Biochemist: The target is a putative Se/S carrier protein-like domain-containing protein from Syntrophomonadaceae: MDKSLFRTNDYCLFTFGSTSHALKAEAHLKRIGANFITIPTLREISASCGLSIKMYCDNREAYYCSIKENNILVDGVYHVTKRGNKLELQKIEGK

The starting nanobody, numbered sequentially, is: EVQLVESGGGLVQAGGSLRLSCVASGITISGNLMAWYRQPPGNERDWVATIFRSWTSIADSVKGRFTVSRDNAKNTLYLQMNSLEPEDTATYYCWDLKDQIWGQGTLVTVSS

Computed backbone of the complex, before any changes:
Amino acid sequence: MDKSLFRTNDYCLFTFGSTSHALKAEAHLKRIGANFITIPTLREISASCGLSIKMYCDNREAYYCSIKENNILVDGVYHVTKRGNKLELQKIEGK
Amino acid sequence: EVQLVESGGGLVQAGGSLRLSCVASGITISGNLMAWYRQPPGNERDWVATIFRSWTSIADSVKGRFTVSRDNAKNTLYLQMNSLEPEDTATYYCWDLKDQIWGQGTLVTVSS
């Protein structure tokens, strides 16, 4: 487990439209040795699935492309920045 | 038909080095996620290393000793294994994400 990722306040998220796709993405990323953690979907995000994948943003394109190539649907991609009590969300167009 | 053929395994003394090769046919590895796994005797297959474009990742157990690379002109994936330990004894497999295909494996035996 990468404890730096657990603590970071500047990261990227994948959200999913179903638990099935979220679990497939988790299994896939684990299999390829990706550096990620699974977290509850932030309440500020409107998503059908309560599971999200947190990663360093530098890795988001590689992980996204590998997930897409494995026929797993990502619902949304977000850049998250936490500053004190404030949470900033920016939706990234990763169609 | 996609095929992956591993080579370069053998018997080596602890502290030694080996370079494994995986020659691909039927795909172009430069655009694919490729990985190395290993299966120690009597154990499950464990992830070792992944390469996709410029991104690489190495398992913690071998970080600093193993590196993954590729030669796109030869359509070949490599695993450079340095400072080998008896615990590295395993059959090493190359894996292709796109087709989810494994090679036949190459046996590495590290003697003490």

Structural biologist: The structures here are computed, so every binding effect is predicted rather than measured.

Biochemist: What does W55D do?

Structural biologist: The binder's Trp55, in CDR2, rests against target Ile32, Ala34, Ala62 and Tyr63. Replacing it is expected to reduce affinity, so the starting sequence remains the baseline. No reliable pose emerges, but a small, charged aspartate probably suits that nonpolar patch poorly.

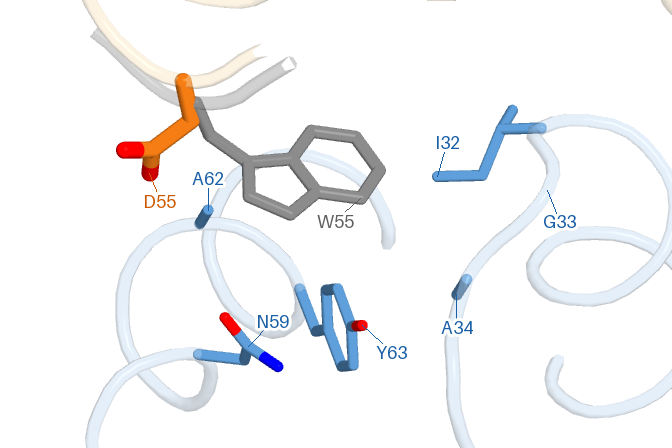
W55D overlaid on the baseline pose near target Ile32, Ala62 and Tyr63, with the old side chain gray, the new one orange and target residues blue. Here and below, any dashes link polar atoms that lie close in one sampled model; the text goes by what most predictions agree on, which may be fewer bonds.

Biochemist: And F52L+L97F?

Structural biologist: Phe52 in CDR2 touches target Ala62 and Cys65, while Leu97 in CDR3 touches target His28 and Ser66. This candidate is also expected to reduce affinity. Its placement is uncertain, and the pair alone cannot show which substitution is responsible.

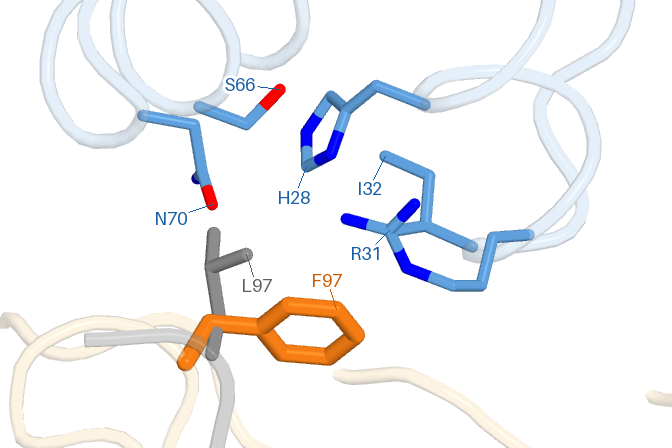
L97F beside target His28, Ser66 and Asn70.

Biochemist: What about F52L by itself?

Structural biologist: Removing the ring that meets target Ala62 and Cys65 is expected to reduce affinity. The new contacts are unresolved, though leucine may cover this helical surface less well than a flat ring.

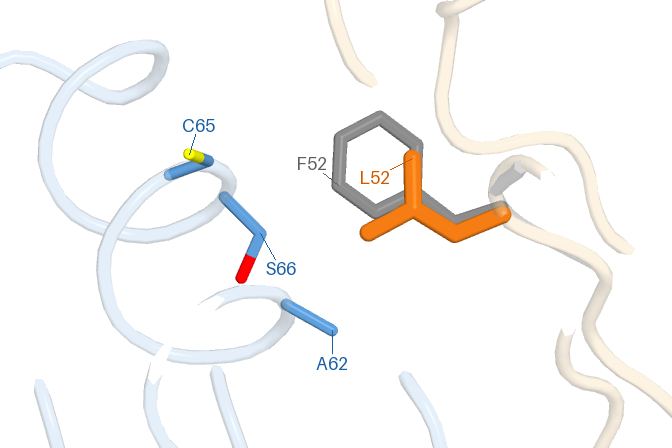
F52L overlaid on the baseline pose, with target Ala62, Cys65 and Ser66.

Biochemist: What happens with S57K?

Structural biologist: Ser57, in CDR2, hydrogen-bonds to the backbone of Gly33 in a target loop. Reduced affinity is expected, and the baseline stands. Lysine cannot be placed with confidence; its charge may be unwelcome beside a largely nonpolar surface.

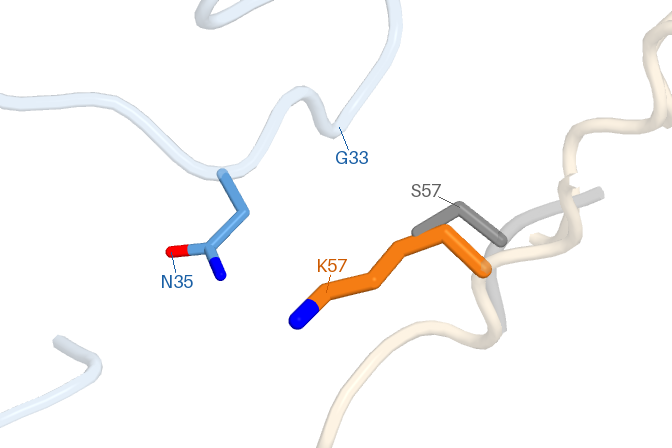
S57K near target Gly33 and Asn35.

Biochemist: How does F52Y+L97N fare?

Structural biologist: The binder's Phe52 meets target Ala62 and Cys65, and its Leu97 meets target His28 and Ser66. The pair is expected to enhance affinity and becomes the baseline. Tyr52 keeps the ring's packing, while Asn97 hydrogen-bonds to target Glu69 and Asn70. An amide plausibly suits those polar neighbors, but neither substitution is isolated here.

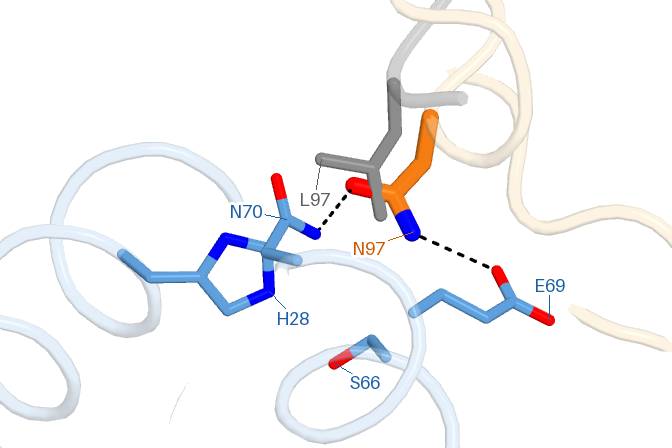
L97N with target His28, Ser66, Glu69 and Asn70.

Biochemist: What does Y52N do from there?

Structural biologist: The binder's Tyr52 lies against target Ala62 and Cys65. Asparagine is expected to reduce affinity sharply, so tyrosine stays. There is no dependable pose, but alongside the leucine result this suggests that the position needs an aromatic ring.

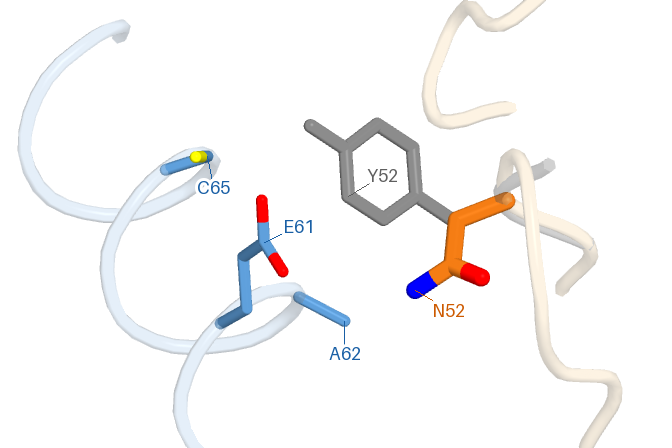
Y52N overlaid on the baseline pose, with target Glu61, Ala62 and Cys65.

Biochemist: And Q100N?

Structural biologist: Gln100, in CDR3, hydrogen-bonds to target Asn70. Shortening it by one carbon is expected to enhance affinity, and the substitution joins the baseline. Asn100 bonds to target Arg31 instead. Elsewhere, binder Tyr52 gains packing against target Ser66 and Glu69, and binder Arg53 against target Cys65. The shorter amide may let CDR2 settle closer to that helix.

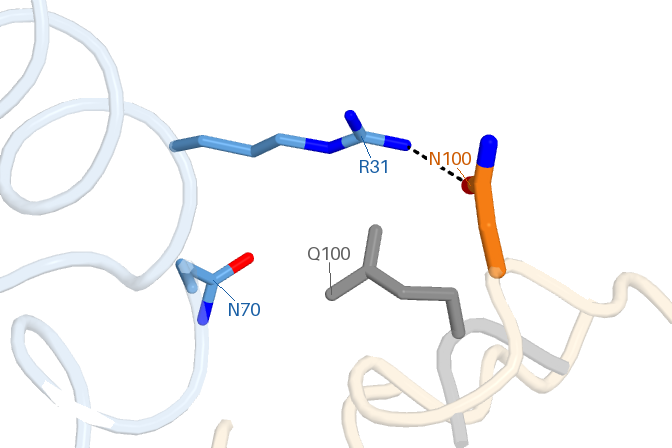
Q100N with target Arg31 and Asn70.

Biochemist: How about L33F?

Structural biologist: Leu33, in CDR1, sits against target Ile32. This candidate is expected to reduce affinity greatly and is dropped. Its binding position is unclear, but phenylalanine is also hydrophobic, so size or shape is the likelier problem.

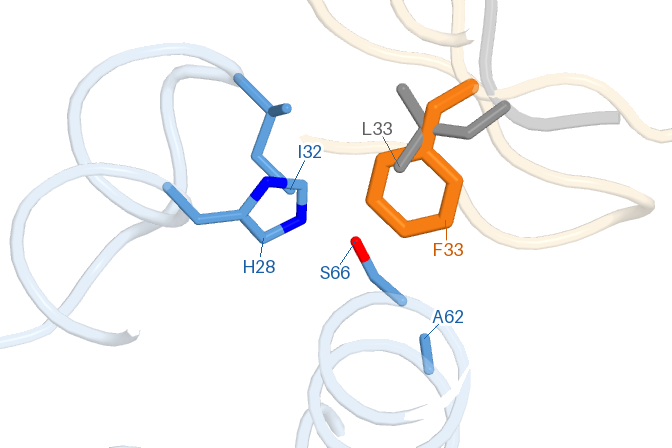
L33F near target His28, Ile32, Ala62 and Ser66.

Biochemist: What comes of T50S?

Structural biologist: Thr50, in CDR2, both touches target Ile32 and hydrogen-bonds to its backbone. With serine, affinity is expected to fall, so threonine remains. The backbone bond survives but the packing goes, presumably with threonine's methyl group. Binder Tyr52 also loses its packing against target Ser66 and Glu69 and its hydrogen bond to the latter. A new salt bridge between binder Arg53 and target Glu61 apparently cannot compensate.

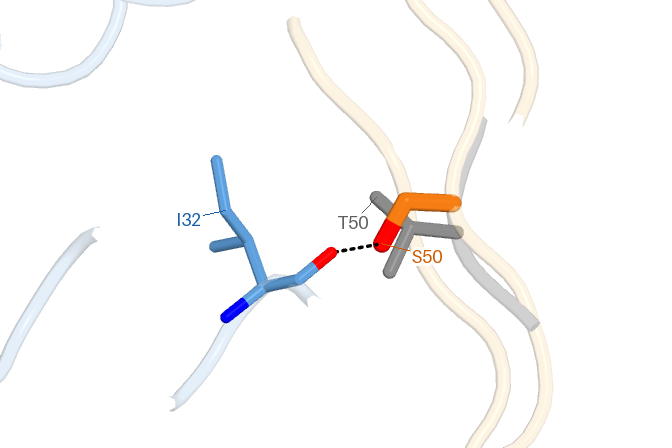
T50S beside target Ile32.

Biochemist: And the combination L33F+W55D?

Structural biologist: Binder Leu33 and Trp55 both contact target Ile32; the tryptophan also covers target Ala62 and Tyr63 and hydrogen-bonds to target Asn59. A large reduction in affinity is expected. The complex cannot be modeled reliably, but each substitution is unfavorable alone, and nothing suggests that one rescues the other.

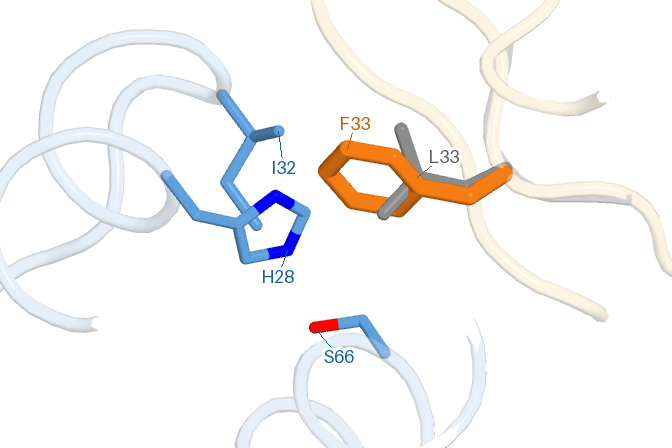
L33F overlaid on the baseline pose, with target His28, Ile32 and Ser66.

Biochemist: What about L33I+W95D?

Structural biologist: Binder Leu33 touches target Ile32, and Trp95 in CDR3 leans on target Arg31 and Ile32. Together the substitutions are expected to reduce affinity severely, and neither is kept. No trustworthy pose results. Trading a broad ring for a charge could be costly, as could moving leucine's branch point, but their effects cannot be separated.

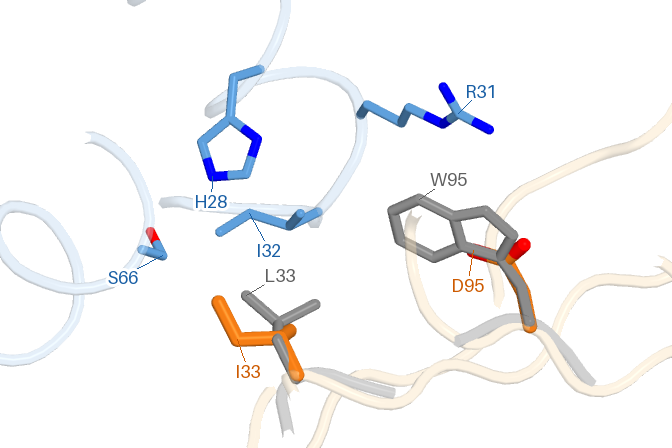
L33I+W95D overlaid on the baseline pose, near target His28, Arg31 and Ile32.

Biochemist: How does L33H do?

Structural biologist: It again replaces the leucine against target Ile32, and is expected to reduce affinity greatly. The new contacts are uncertain; a polar, rigid imidazole is probably a poor partner for that aliphatic side chain.

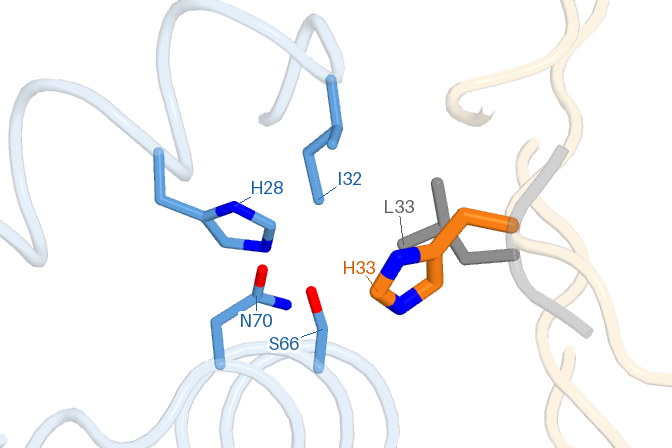
L33H with target His28, Ile32, Ser66 and Asn70.

Biochemist: And L33I+W55F?

Structural biologist: Both original residues touch target Ile32, with binder Trp55 also reaching target Asn59, Ala62 and Tyr63. Affinity is expected to drop steeply, leaving the baseline unchanged. Without a reliable pose or either single substitution, the cause stays open. Both replacements are hydrophobic, which suggests that hydrophobicity alone is not enough.

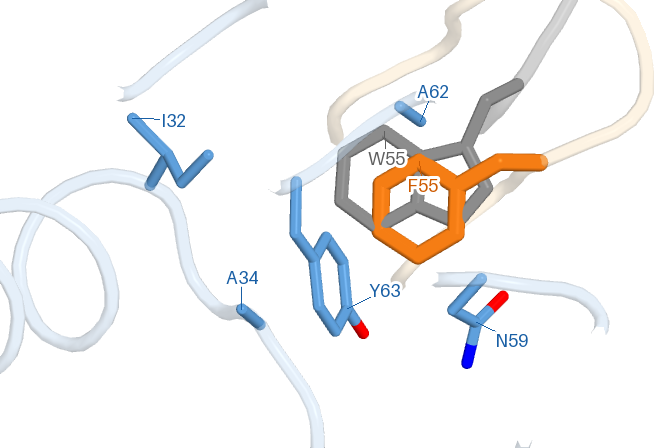
W55F near target Ile32, Asn59, Ala62 and Tyr63.

Biochemist: What does S57F do?

Structural biologist: It replaces the binder serine that bonds to the backbone of target Gly33. This is expected to enhance affinity greatly, and the candidate becomes the baseline. Phe57 nestles against target Ile32, Ala62 and Tyr63. Binder Trp55 gives up target Ile32 and Asn59 and now touches target Glu61, while binder Tyr52 leaves target Ala62 and gains a hydrogen bond to the backbone of target Cys65. Covering the nonpolar patch probably outweighs serine's lost bond, a benefit that charged lysine would be less able to offer.

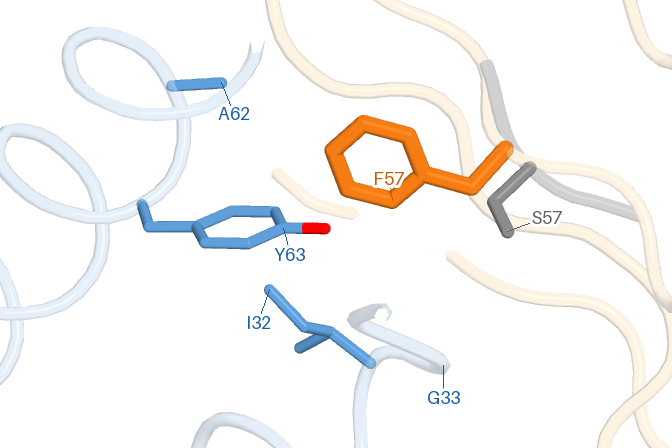
S57F with target Ile32, Gly33, Ala62 and Tyr63.

Biochemist: What happens with Y52F?

Structural biologist: Binder Tyr52 now lies along target Cys65, Ser66 and Glu69, hydrogen-bonding to Glu69 and to the backbone of the other two. Removing its hydroxyl is expected to leave affinity about the same, so the baseline keeps tyrosine. Phe52 retains the packing without the hydrogen bonds, implying that the ring matters most. That hints that L97N drives the earlier paired gain, although the surrounding sequence now differs.

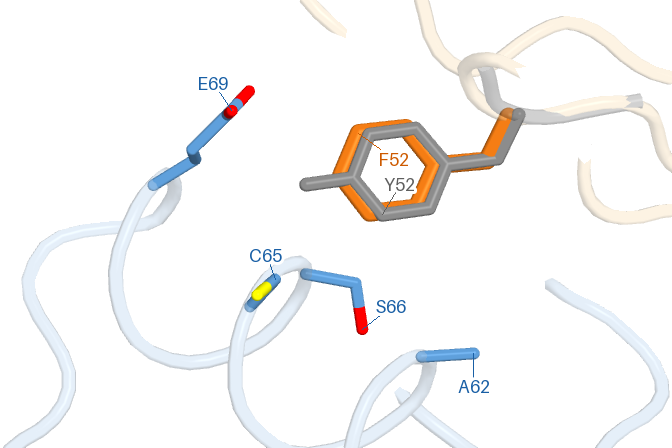
Y52F beside target Cys65, Ser66 and Glu69.

Biochemist: And L33H on this baseline?

Structural biologist: Binder Leu33 still rests on target Ile32. Histidine is once more expected to reduce affinity greatly, and leucine stays. This time there is a pose: His33 touches target His28, Ile32 and Ser66 and hydrogen-bonds to that serine. However, the binder's framework Trp47 loses its bond to the backbone of target Ile32, and binder Arg53 loses contact with target Cys65. Burying a polar ring and disturbing its neighbors may cost more than the added contacts return.

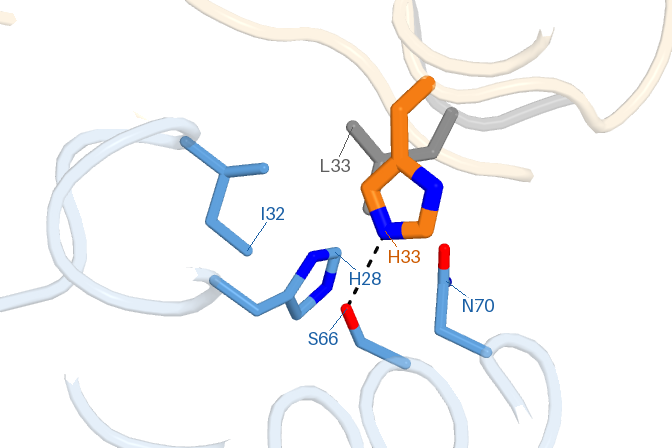
L33H among target His28, Ile32, Ser66 and Asn70.

Biochemist: Which design comes out best overall?

Structural biologist: The one carrying F52Y+S57F+L97N+Q100N, which is expected to enhance affinity greatly over the start: EVQLVESGGGLVQAGGSLRLSCVASGITISGNLMAWYRQPPGNERDWVATIYRSWTFIADSVKGRFTVSRDNAKNTLYLQMNSLEPEDTATYYCWDNKDNIWGQGTLVTVSS

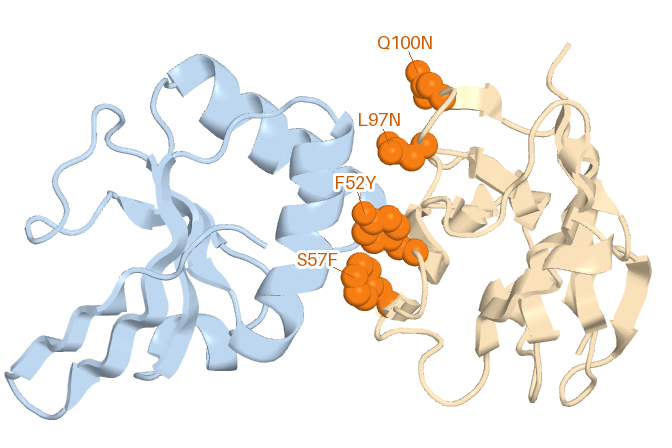
The final complex, with the target pale blue, the binder pale orange and the side chains that differ from the start as orange spheres.

Biochemist: So what does this target want from a binder?

Structural biologist: The predictions favor closely fitted nonpolar cover around target Ile32, Ala62 and Tyr63. On the binder, that means leucine at 33, threonine at 50, tryptophan at 55 and phenylalanine at 57, which brings the largest predicted gain. Framework Tyr37 and Trp47 bond to the target backbone at Arg31 and Ile32, and binder Trp95 rests on target Arg31, though none of these three is varied alone.

Along the target helix bearing Cys65, Glu69 and Asn70, the predictions favor an aromatic ring at binder position 52, either tyrosine or phenylalanine. In CDR3 they favor a short amide at 100, and probably at 97. They disfavor aspartate at 55 and lysine at 57 beside the nonpolar patch, rings at 33, and losing either the ring at 52 or the methyl group at 50.